# Nanobody substitutions against a putative pterin-4-alpha-carbinolamine dehydratase

The target is a putative pterin-4-alpha-carbinolamine dehydratase from Chloroflexota.

Target sequence: MTSSLSNMKCSACRRDSPHVSESEIADMKPSIPDWNLIDESSVPKLDKEFKFKDFETALIFTNAIGSLAEEQGHHPKITTEWGKVSVCWWTHKIRNLHKNDFIMAAKTDVLYTKLENS

Starting nanobody, numbered sequentially along the chain: EVQLVESGGGLVQAGGSLRLSCAASGSTGISLAQRWYRQAPGKQRELVASINILGVTKYVDSVKGRFTISRDNAENTLYLQMNSLKPEDTAVYYCWDLRIFDNLDEYWGQGTQVTVSS

In silico complex, binder last:
Amino acid sequence: MTSSLSNMKCSACRRDSPHVSESEIADMKPSIPDWNLIDESSVPKLDKEFKFKDFETALIFTNAIGSLAEEQGHHPKITTEWGKVSVCWWTHKIRNLHKNDFIMAAKTDVLYTKLENS
Amino acid sequence: EVQLVESGGGLVQAGGSLRLSCAASGSTGISLAQRWYRQAPGKQRELVASINILGVTKYVDSVKGRFTISRDNAENTLYLQMNSLKPEDTAVYYCWDLRIFDNLDEYWGQGTQVTVSS
């Protein structure tokens, strides 16, 4: 494969768009191995906790995710605490997971790595 | 494409002041971090000052108390106020900007010469 999820762009999603299949999840999940597939109120979601040394660095990451979300037109739930940020991706229109959620999870991982190195 | 254009450099006598500007164009994205670097003849490029999205500033020891980094987000412009200039401050000064435009990436200006005569 010559491209990765983190290099893809989110696509428009309609209310009648199909959710990801179990086969598609199996194909994409290895690219985001540390993300947890959870079920919250019968809605499947991708969830991951990121660690930081203090609240300042946690807030910088929160703002970076916000900027990424605005550019891609796809938005997560973000919970920020001293020393950690939890990020949760799912697609509200379909109350389920879409390929966009996997793309954004992969981009979130790259964002975290780039911010550590900057 | 994001472009950074520095201005405000020039020739000044020791003890004098200069204010560098770095205007960013071509992006509506938010800057996560901005920095000034400098490169003196025969030396490696070194960090001078930084400001992050939260407004936290840092300085290299040799300029603390003399240089002030600031920004005007409405004008998308970064500043470096340089007071009490010394001959050893002579260098090409570069602005640097970490922001999301498609992807998280870093951008460099082309530099502005600062020459401090004794």

All structures and binding changes described here are computer predictions, not laboratory measurements.

## CDR2 and the helix from Glu56 to Ser67

What happens if the nanobody's Leu54 and Asp102 both change to Phe? Leu54 lies against the target's Glu56, Leu59 and Ile60, while Asp102, in CDR3, forms a salt bridge with its Lys9 and a backbone hydrogen bond to its Glu71. The variant is a far poorer predicted binder and is dropped. It has no reliable placement on the target, so the lost charge pair is only a suspect.

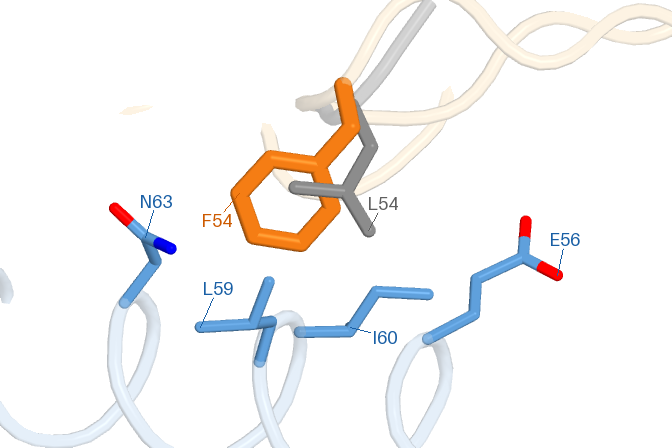
Leu54 to Phe, with the variant overlaid on the earlier pose, showing the old side chain in gray, the new in orange and target Glu56, Leu59, Ile60 and Asn63 in blue. Throughout, dashed lines are the polar contacts of just the one model drawn; the discussion ignores those that don't recur across predictions.

How about Ile30 to Val in CDR1, with Val56 to Ile in CDR2? Ile30 grazes the target's Ser67, and Val56 rests on its Glu56. This variant ranks higher and becomes the parent sequence. Val30 settles against Ser67 and Ile56 keeps its partner, although Asp102 loses its hydrogen bond to Glu71. These small changes in hydrophobic shape may improve the fit.

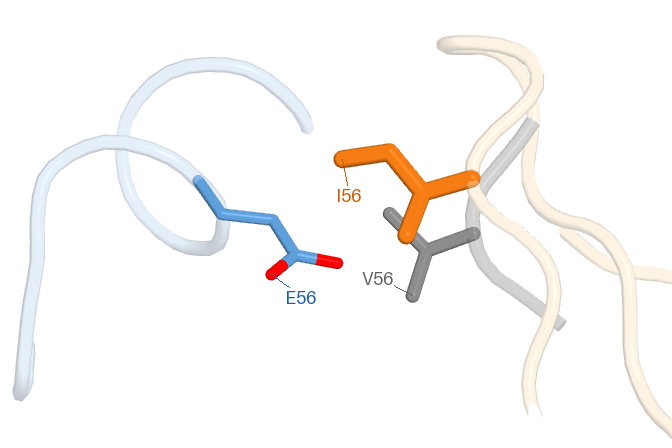
Val56 to Ile, beside target Glu56.

What follows from Leu54 to Met and Lys58 to Asn? Leu54 covers the target's Glu56, Leu59 and Ile60, and Lys58 just reaches Glu56. The pair comes out far behind in the prediction, with no dependable pose. Removing a positive charge near Glu56 could matter, as could the more flexible methionine.

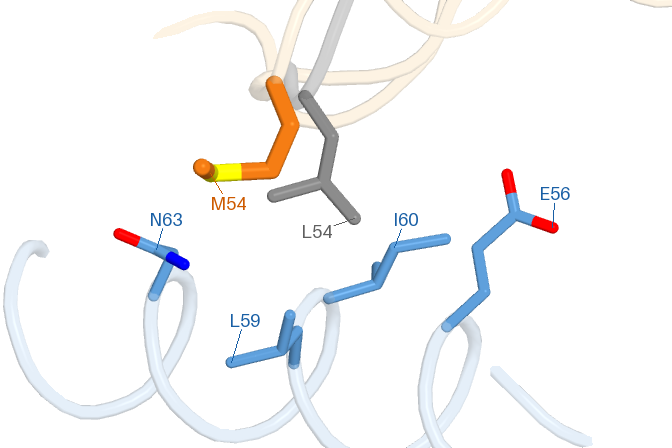
Leu54 to Met, among target Glu56, Leu59, Ile60 and Asn63.

What do Ile53 to Leu and, in CDR3, Leu98 to Val do? Ile53 sits on the target's Asn63, while Leu98 brushes its Leu115 and Ser118. The variant underperforms in silico. Leu53 adds contact with Ala64, but Val98 has no steady partner. The nanobody's Leu32 also leaves Ala64, and its Leu104 loses Leu115 and a backbone hydrogen bond to Lys114, suggesting a wider loosening.

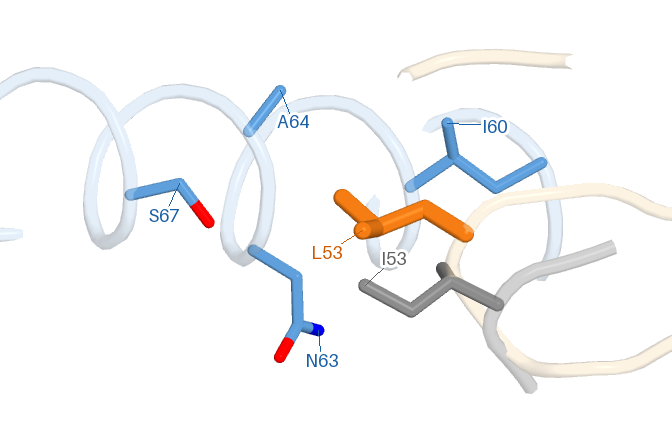
Ile53 to Leu, near target Ile60, Asn63, Ala64 and Ser67.

## The CDR1 and CDR3 contacts at Ser67 and Lys114

Where do Val30 to Tyr and Asp105 to Glu lead? Val30 touches the target's Ser67, and Asp105 forms a salt bridge with its Lys114. The result ranks below the parent sequence. Tyr30 still meets Ser67, but Glu105 makes no lasting contact, and the nanobody's Asn52 loses its hydrogen bond to Glu56. Keeping a charge evidently does not guarantee keeping a salt bridge.

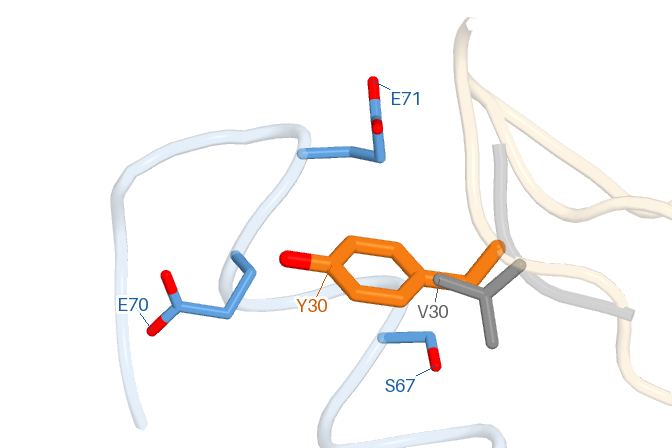
Val30 to Tyr, near target Ser67, Glu70 and Glu71.

What about Lys58 to His with Asn103 to Lys? Both original residues make only glancing contacts, Lys58 with the target's Glu56 and Asn103 with its Ser6, Lys107 and Lys114. This is a poorer predicted binder, and neither replacement stays in touch with the target. The charges offer a possible reason: a positive group is removed near a glutamate, and another is added near lysines.

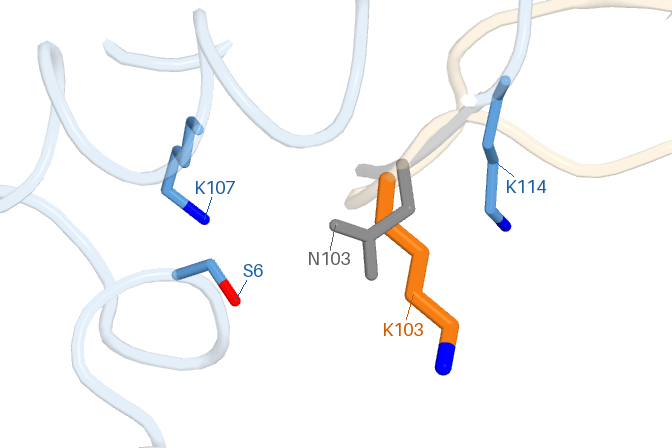
Asn103 to Lys, near target Ser6, Lys107 and Lys114.

## Around Ile60 and the C-terminal helix

How does Leu54 to Phe fare alongside Ile53 to Met? Ile53 contacts the target's Asn63, and Leu54 its Glu56, Leu59 and Ile60. The variant outperforms the parent sequence in silico and replaces it. Met53 spans Ile60 and Asn63, Phe54 lies on Leu59 and Ile60, and the nanobody's Leu32 joins them at Ile60. Better burial of this hydrophobic patch is a plausible cause. Since Phe54 is accommodated here, suspicion for the first variant's result shifts toward Asp102 to Phe.

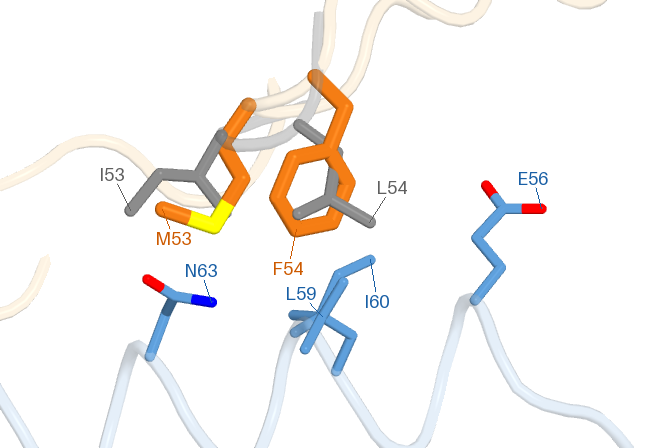
Leu54 to Phe and Ile53 to Met, with target Glu56, Leu59, Ile60 and Asn63.

What is the effect of Asn52 to Tyr and Leu98 to Gly? Asn52 hydrogen-bonds to the target's Glu56 and leans on its Ile60, while Leu98 touches its Ser118. The variant ranks far lower, and the model cannot place it with confidence. Tyrosine may be too bulky for the asparagine's site, while glycine removes a side chain and could make CDR3 floppier.

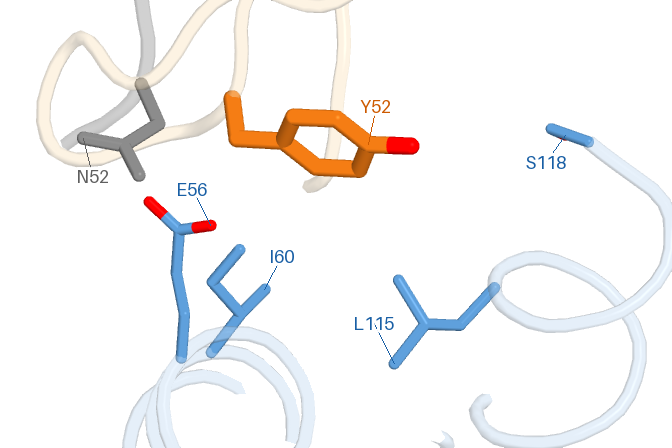
Asn52 to Tyr, with target Glu56, Ile60, Leu115 and Ser118.

What comes of Ile56 to His and Leu104 to Tyr? Ile56 rests on the target's Glu56. Leu104 lies against its Leu111, Lys114 and Leu115, with a backbone hydrogen bond to Lys114. The variant falls behind in the prediction. His56 gains a hydrogen bond to Glu56, and Tyr104 gains one to the Ala64 backbone. However, Tyr104 leaves Lys114 and Leu115, and the nanobody's Lys58 loses the salt bridge it makes with Glu56 in the parent sequence. The new bonds apparently do not repay what they displace.

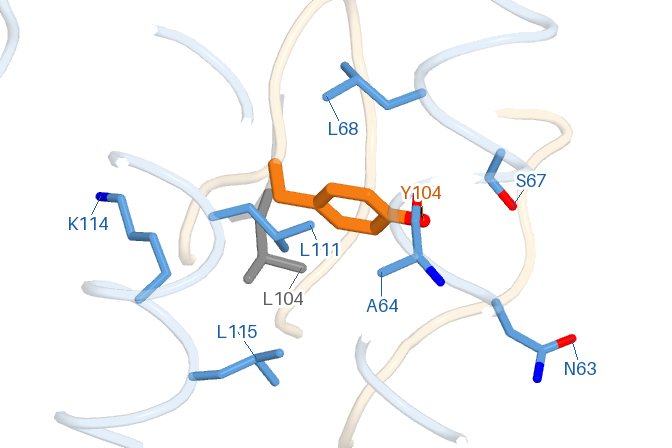
Leu104 to Tyr, among target Asn63, Ala64, Ser67, Leu68, Leu111, Lys114 and Leu115.

And if Asn52 to Tyr is paired with Leu104 to Arg? Asn52 bridges the target's Glu56 and Ile60, and Leu104 sits among its Leu111, Lys114 and Leu115. Predicted binding is much poorer, and no convincing pose emerges. Besides the bulk at position 52, arginine brings a positive charge to a largely hydrophobic site beside Lys114, a likely mismatch.

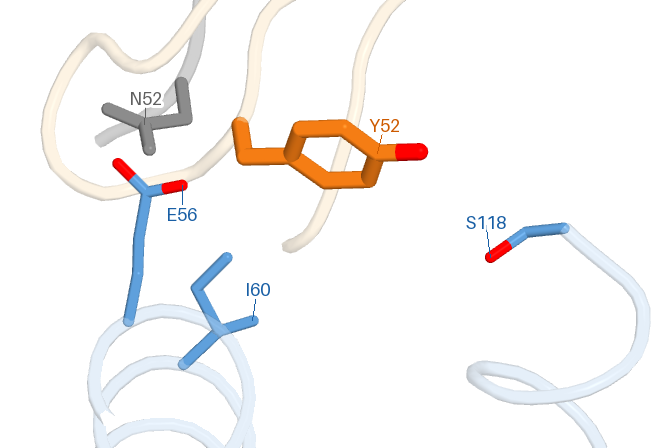
Asn52 to Tyr, with target Glu56, Ile60 and Ser118.

What of Asn52 to Lys, together with Trp96 to Asp? Asn52 supplies its hydrogen bond to the target's Glu56, and Trp96, at the base of CDR3, touches its Ser118. This variant underperforms badly in silico and cannot be reliably positioned. Lysine could pair with a glutamate in principle, but may be too long here. Replacing a large aromatic residue with aspartate could also unsettle CDR3.

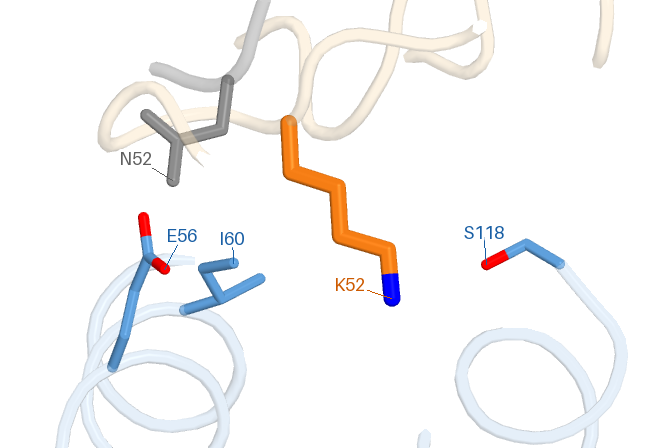
Asn52 to Lys, with target Glu56, Ile60 and Ser118.

## The charge pair at Lys9

How does the interface respond to Asp102 to Glu and Leu104 to Ala? Asp102 pairs with the target's Lys9, and Leu104 contacts its Leu111, Lys114 and Leu115. The variant ranks about level, and the parent sequence stays. Glu102 preserves the salt bridge and adds a backbone hydrogen bond to Lys107, while Ala104 still reaches Leu111 and Lys114. Either acid seems serviceable at 102, and position 104 may not need a large residue.

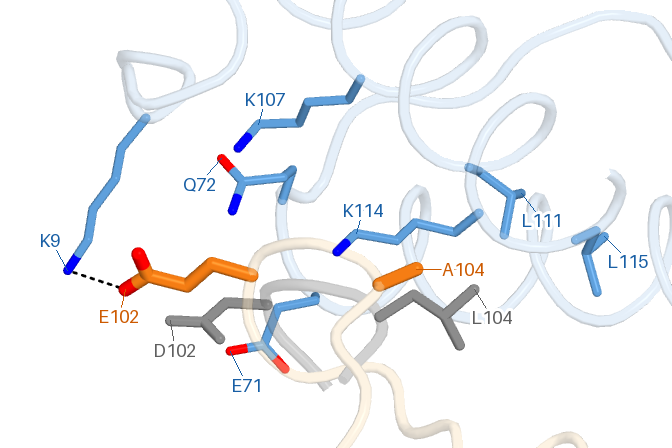
Leu104 to Ala and Asp102 to Glu, with target Lys9, Glu71, Gln72, Lys107, Leu111, Lys114 and Leu115.

What if Asp102 changes to Asn and Lys58 to His? The original residues form salt bridges with the target's Lys9 and Glu56, respectively. The variant comes out far behind in the prediction. Both bridges vanish, leaving Asn102 grazing Glu71 and His58 grazing Glu56. Asparagine is nearly the shape of aspartate, which points to charge as important, though the two losses cannot be separated.

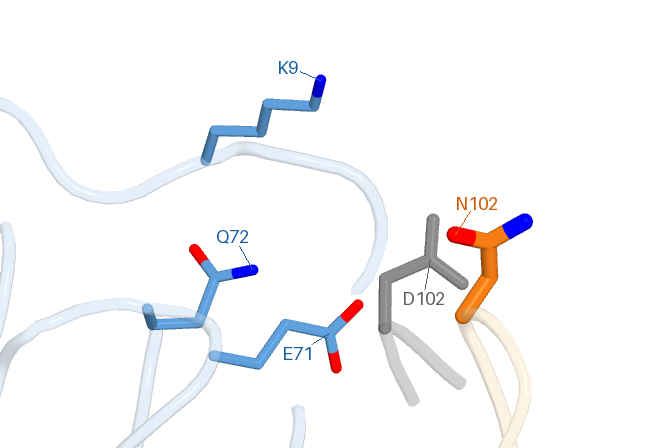
Asp102 to Asn, near target Lys9, Glu71 and Gln72.

## Across the two helices

What happens with Leu32 to Tyr and Asn52 to Tyr? Leu32 lies on the target's Ile60 and Ala64, and Asn52 links its Glu56 and Ile60. This is a much poorer predicted binder, and its pose shifts. Tyr32 hydrogen-bonds to the backbone at Ile60 and Ala64, but Tyr52 lacks the bond to Glu56. The nanobody's Met53 leaves Asn63, and its Phe54 leaves Leu59 and Ile60. The added rings probably push CDR2 off its patch.

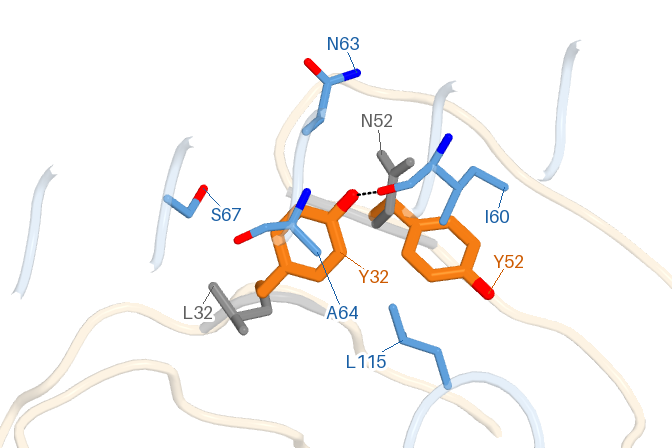
Leu32 to Tyr and Asn52 to Tyr, with the old binder overlaid on the new pose, near target Ile60, Asn63, Ala64, Ser67 and Leu115.

How do Ala33 to Ile and Leu104 to Val compare? Ala33, in CDR1, has no regular target contact, while Leu104 meets the target's Leu111, Lys114 and Leu115. The variant comes out ahead in the prediction and becomes the parent sequence. Ile33 lightly touches Ile60 and Leu115, and Val104 nestles against Val110, Leu111 and Lys114. The nanobody's Leu98 moves onto Leu115, and its Arg35 and Asp102 gain backbone hydrogen bonds with the target's Ser118 and Lys107, respectively. Similar bonds appear in the Ala104 variant, so a smaller residue may let CDR3 reseat, although that variant only ties and Ile33 may contribute here.

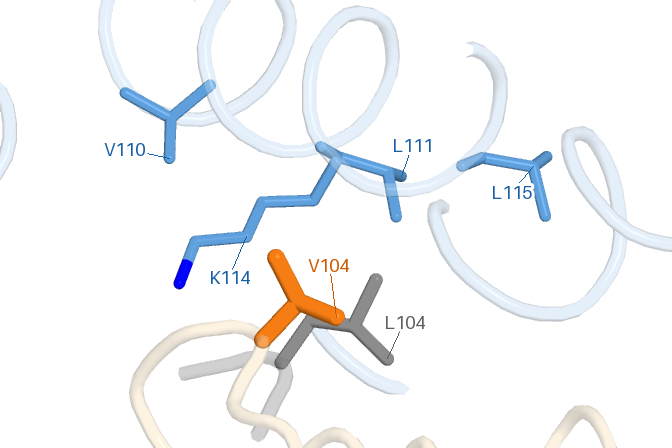
Leu104 to Val, with target Val110, Leu111, Lys114 and Leu115.

What do Leu98 to Met and Phe101 to Tyr change? Leu98 rests on the target's Leu115, and Phe101 on its Glu71. The prediction is essentially a tie, so neither substitution is kept. Met98 extends to Lys114 and Tyr101 adds a hydrogen bond to Glu71, but the contacts do not explain why this brings no gain.

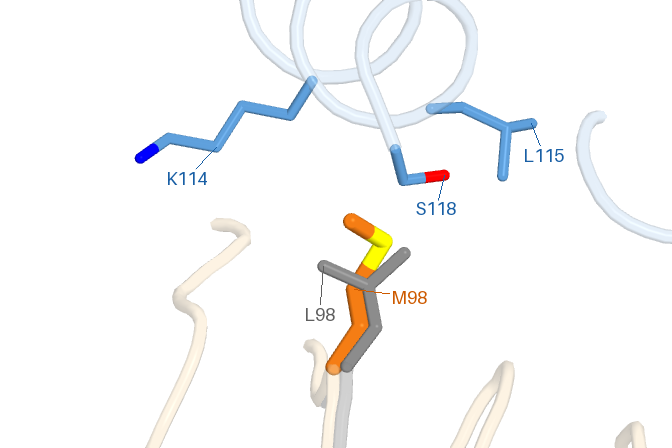
Leu98 to Met, near target Lys114, Leu115 and Ser118.

What results from Arg35 to Ser and Phe54 to Arg? Arg35 hydrogen-bonds to the backbone of the target's Ser118, and Phe54 covers its Leu59, Ile60 and Asn63. The variant ranks far lower and is dropped. Ser35 loses touch with the target. Arg54 forms a salt bridge with Glu56, but the one from the nanobody's Lys58 disappears. The arginine may merely trade one charge pair for another while covering the hydrophobic patch less well.

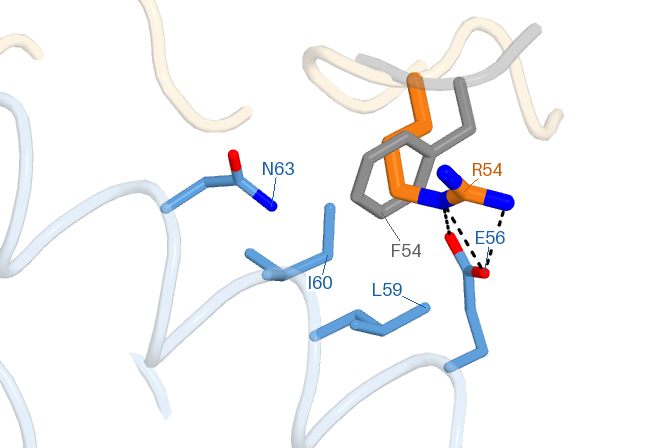
Phe54 to Arg, with target Glu56, Leu59, Ile60 and Asn63.

## What the target asks of a binder

The best design carries Val30, Ile33, Met53, Phe54, Ile56 and Val104. It is a far better predicted binder than the starting nanobody, with a confidently modelled interface.

Final sequence: EVQLVESGGGLVQAGGSLRLSCAASGSTGVSLIQRWYRQAPGKQRELVASINMFGITKYVDSVKGRFTISRDNAENTLYLQMNSLKPEDTAVYYCWDLRIFDNVDEYWGQGTQVTVSS

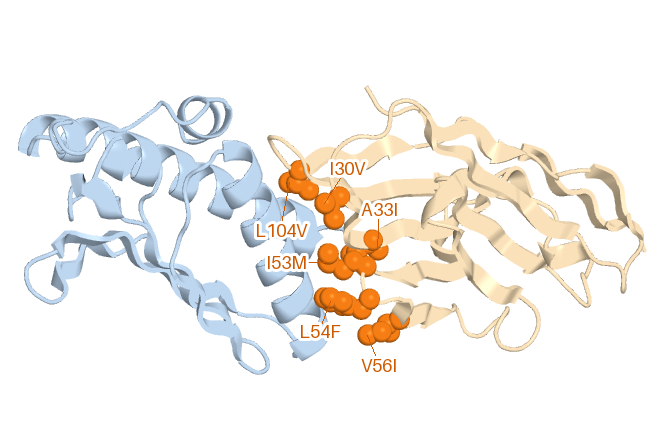
The final complex, with the target in pale blue, the nanobody in pale orange and side chains that differ from the start as orange spheres.

Because substitutions come in pairs, each position's role is an inference. The predictions favor hydrophobic cover on both target helices. The nanobody's Met53, Phe54 and Leu32 cover the stretch from Leu59 to Ala64, and its Ile100 spans Ala64, Leu68 and Leu111. A compact Val104 fits against the target's Val110, Leu111 and Lys114, with Leu or Met at nanobody position 98 meeting Leu115.

Around this core, the predictions favor an acid at nanobody position 102 for the target's Lys9, and Asn52 and Lys58 for its Glu56. The nanobody's Arg35 and Trp96 hold the target's terminal Ser118. They disfavor variants that replace Asn52, remove the charge at 58 or 102, shorten Leu98, or put Tyr or Arg at 104, and they give little reason to chase a new polar contact that displaces an existing one.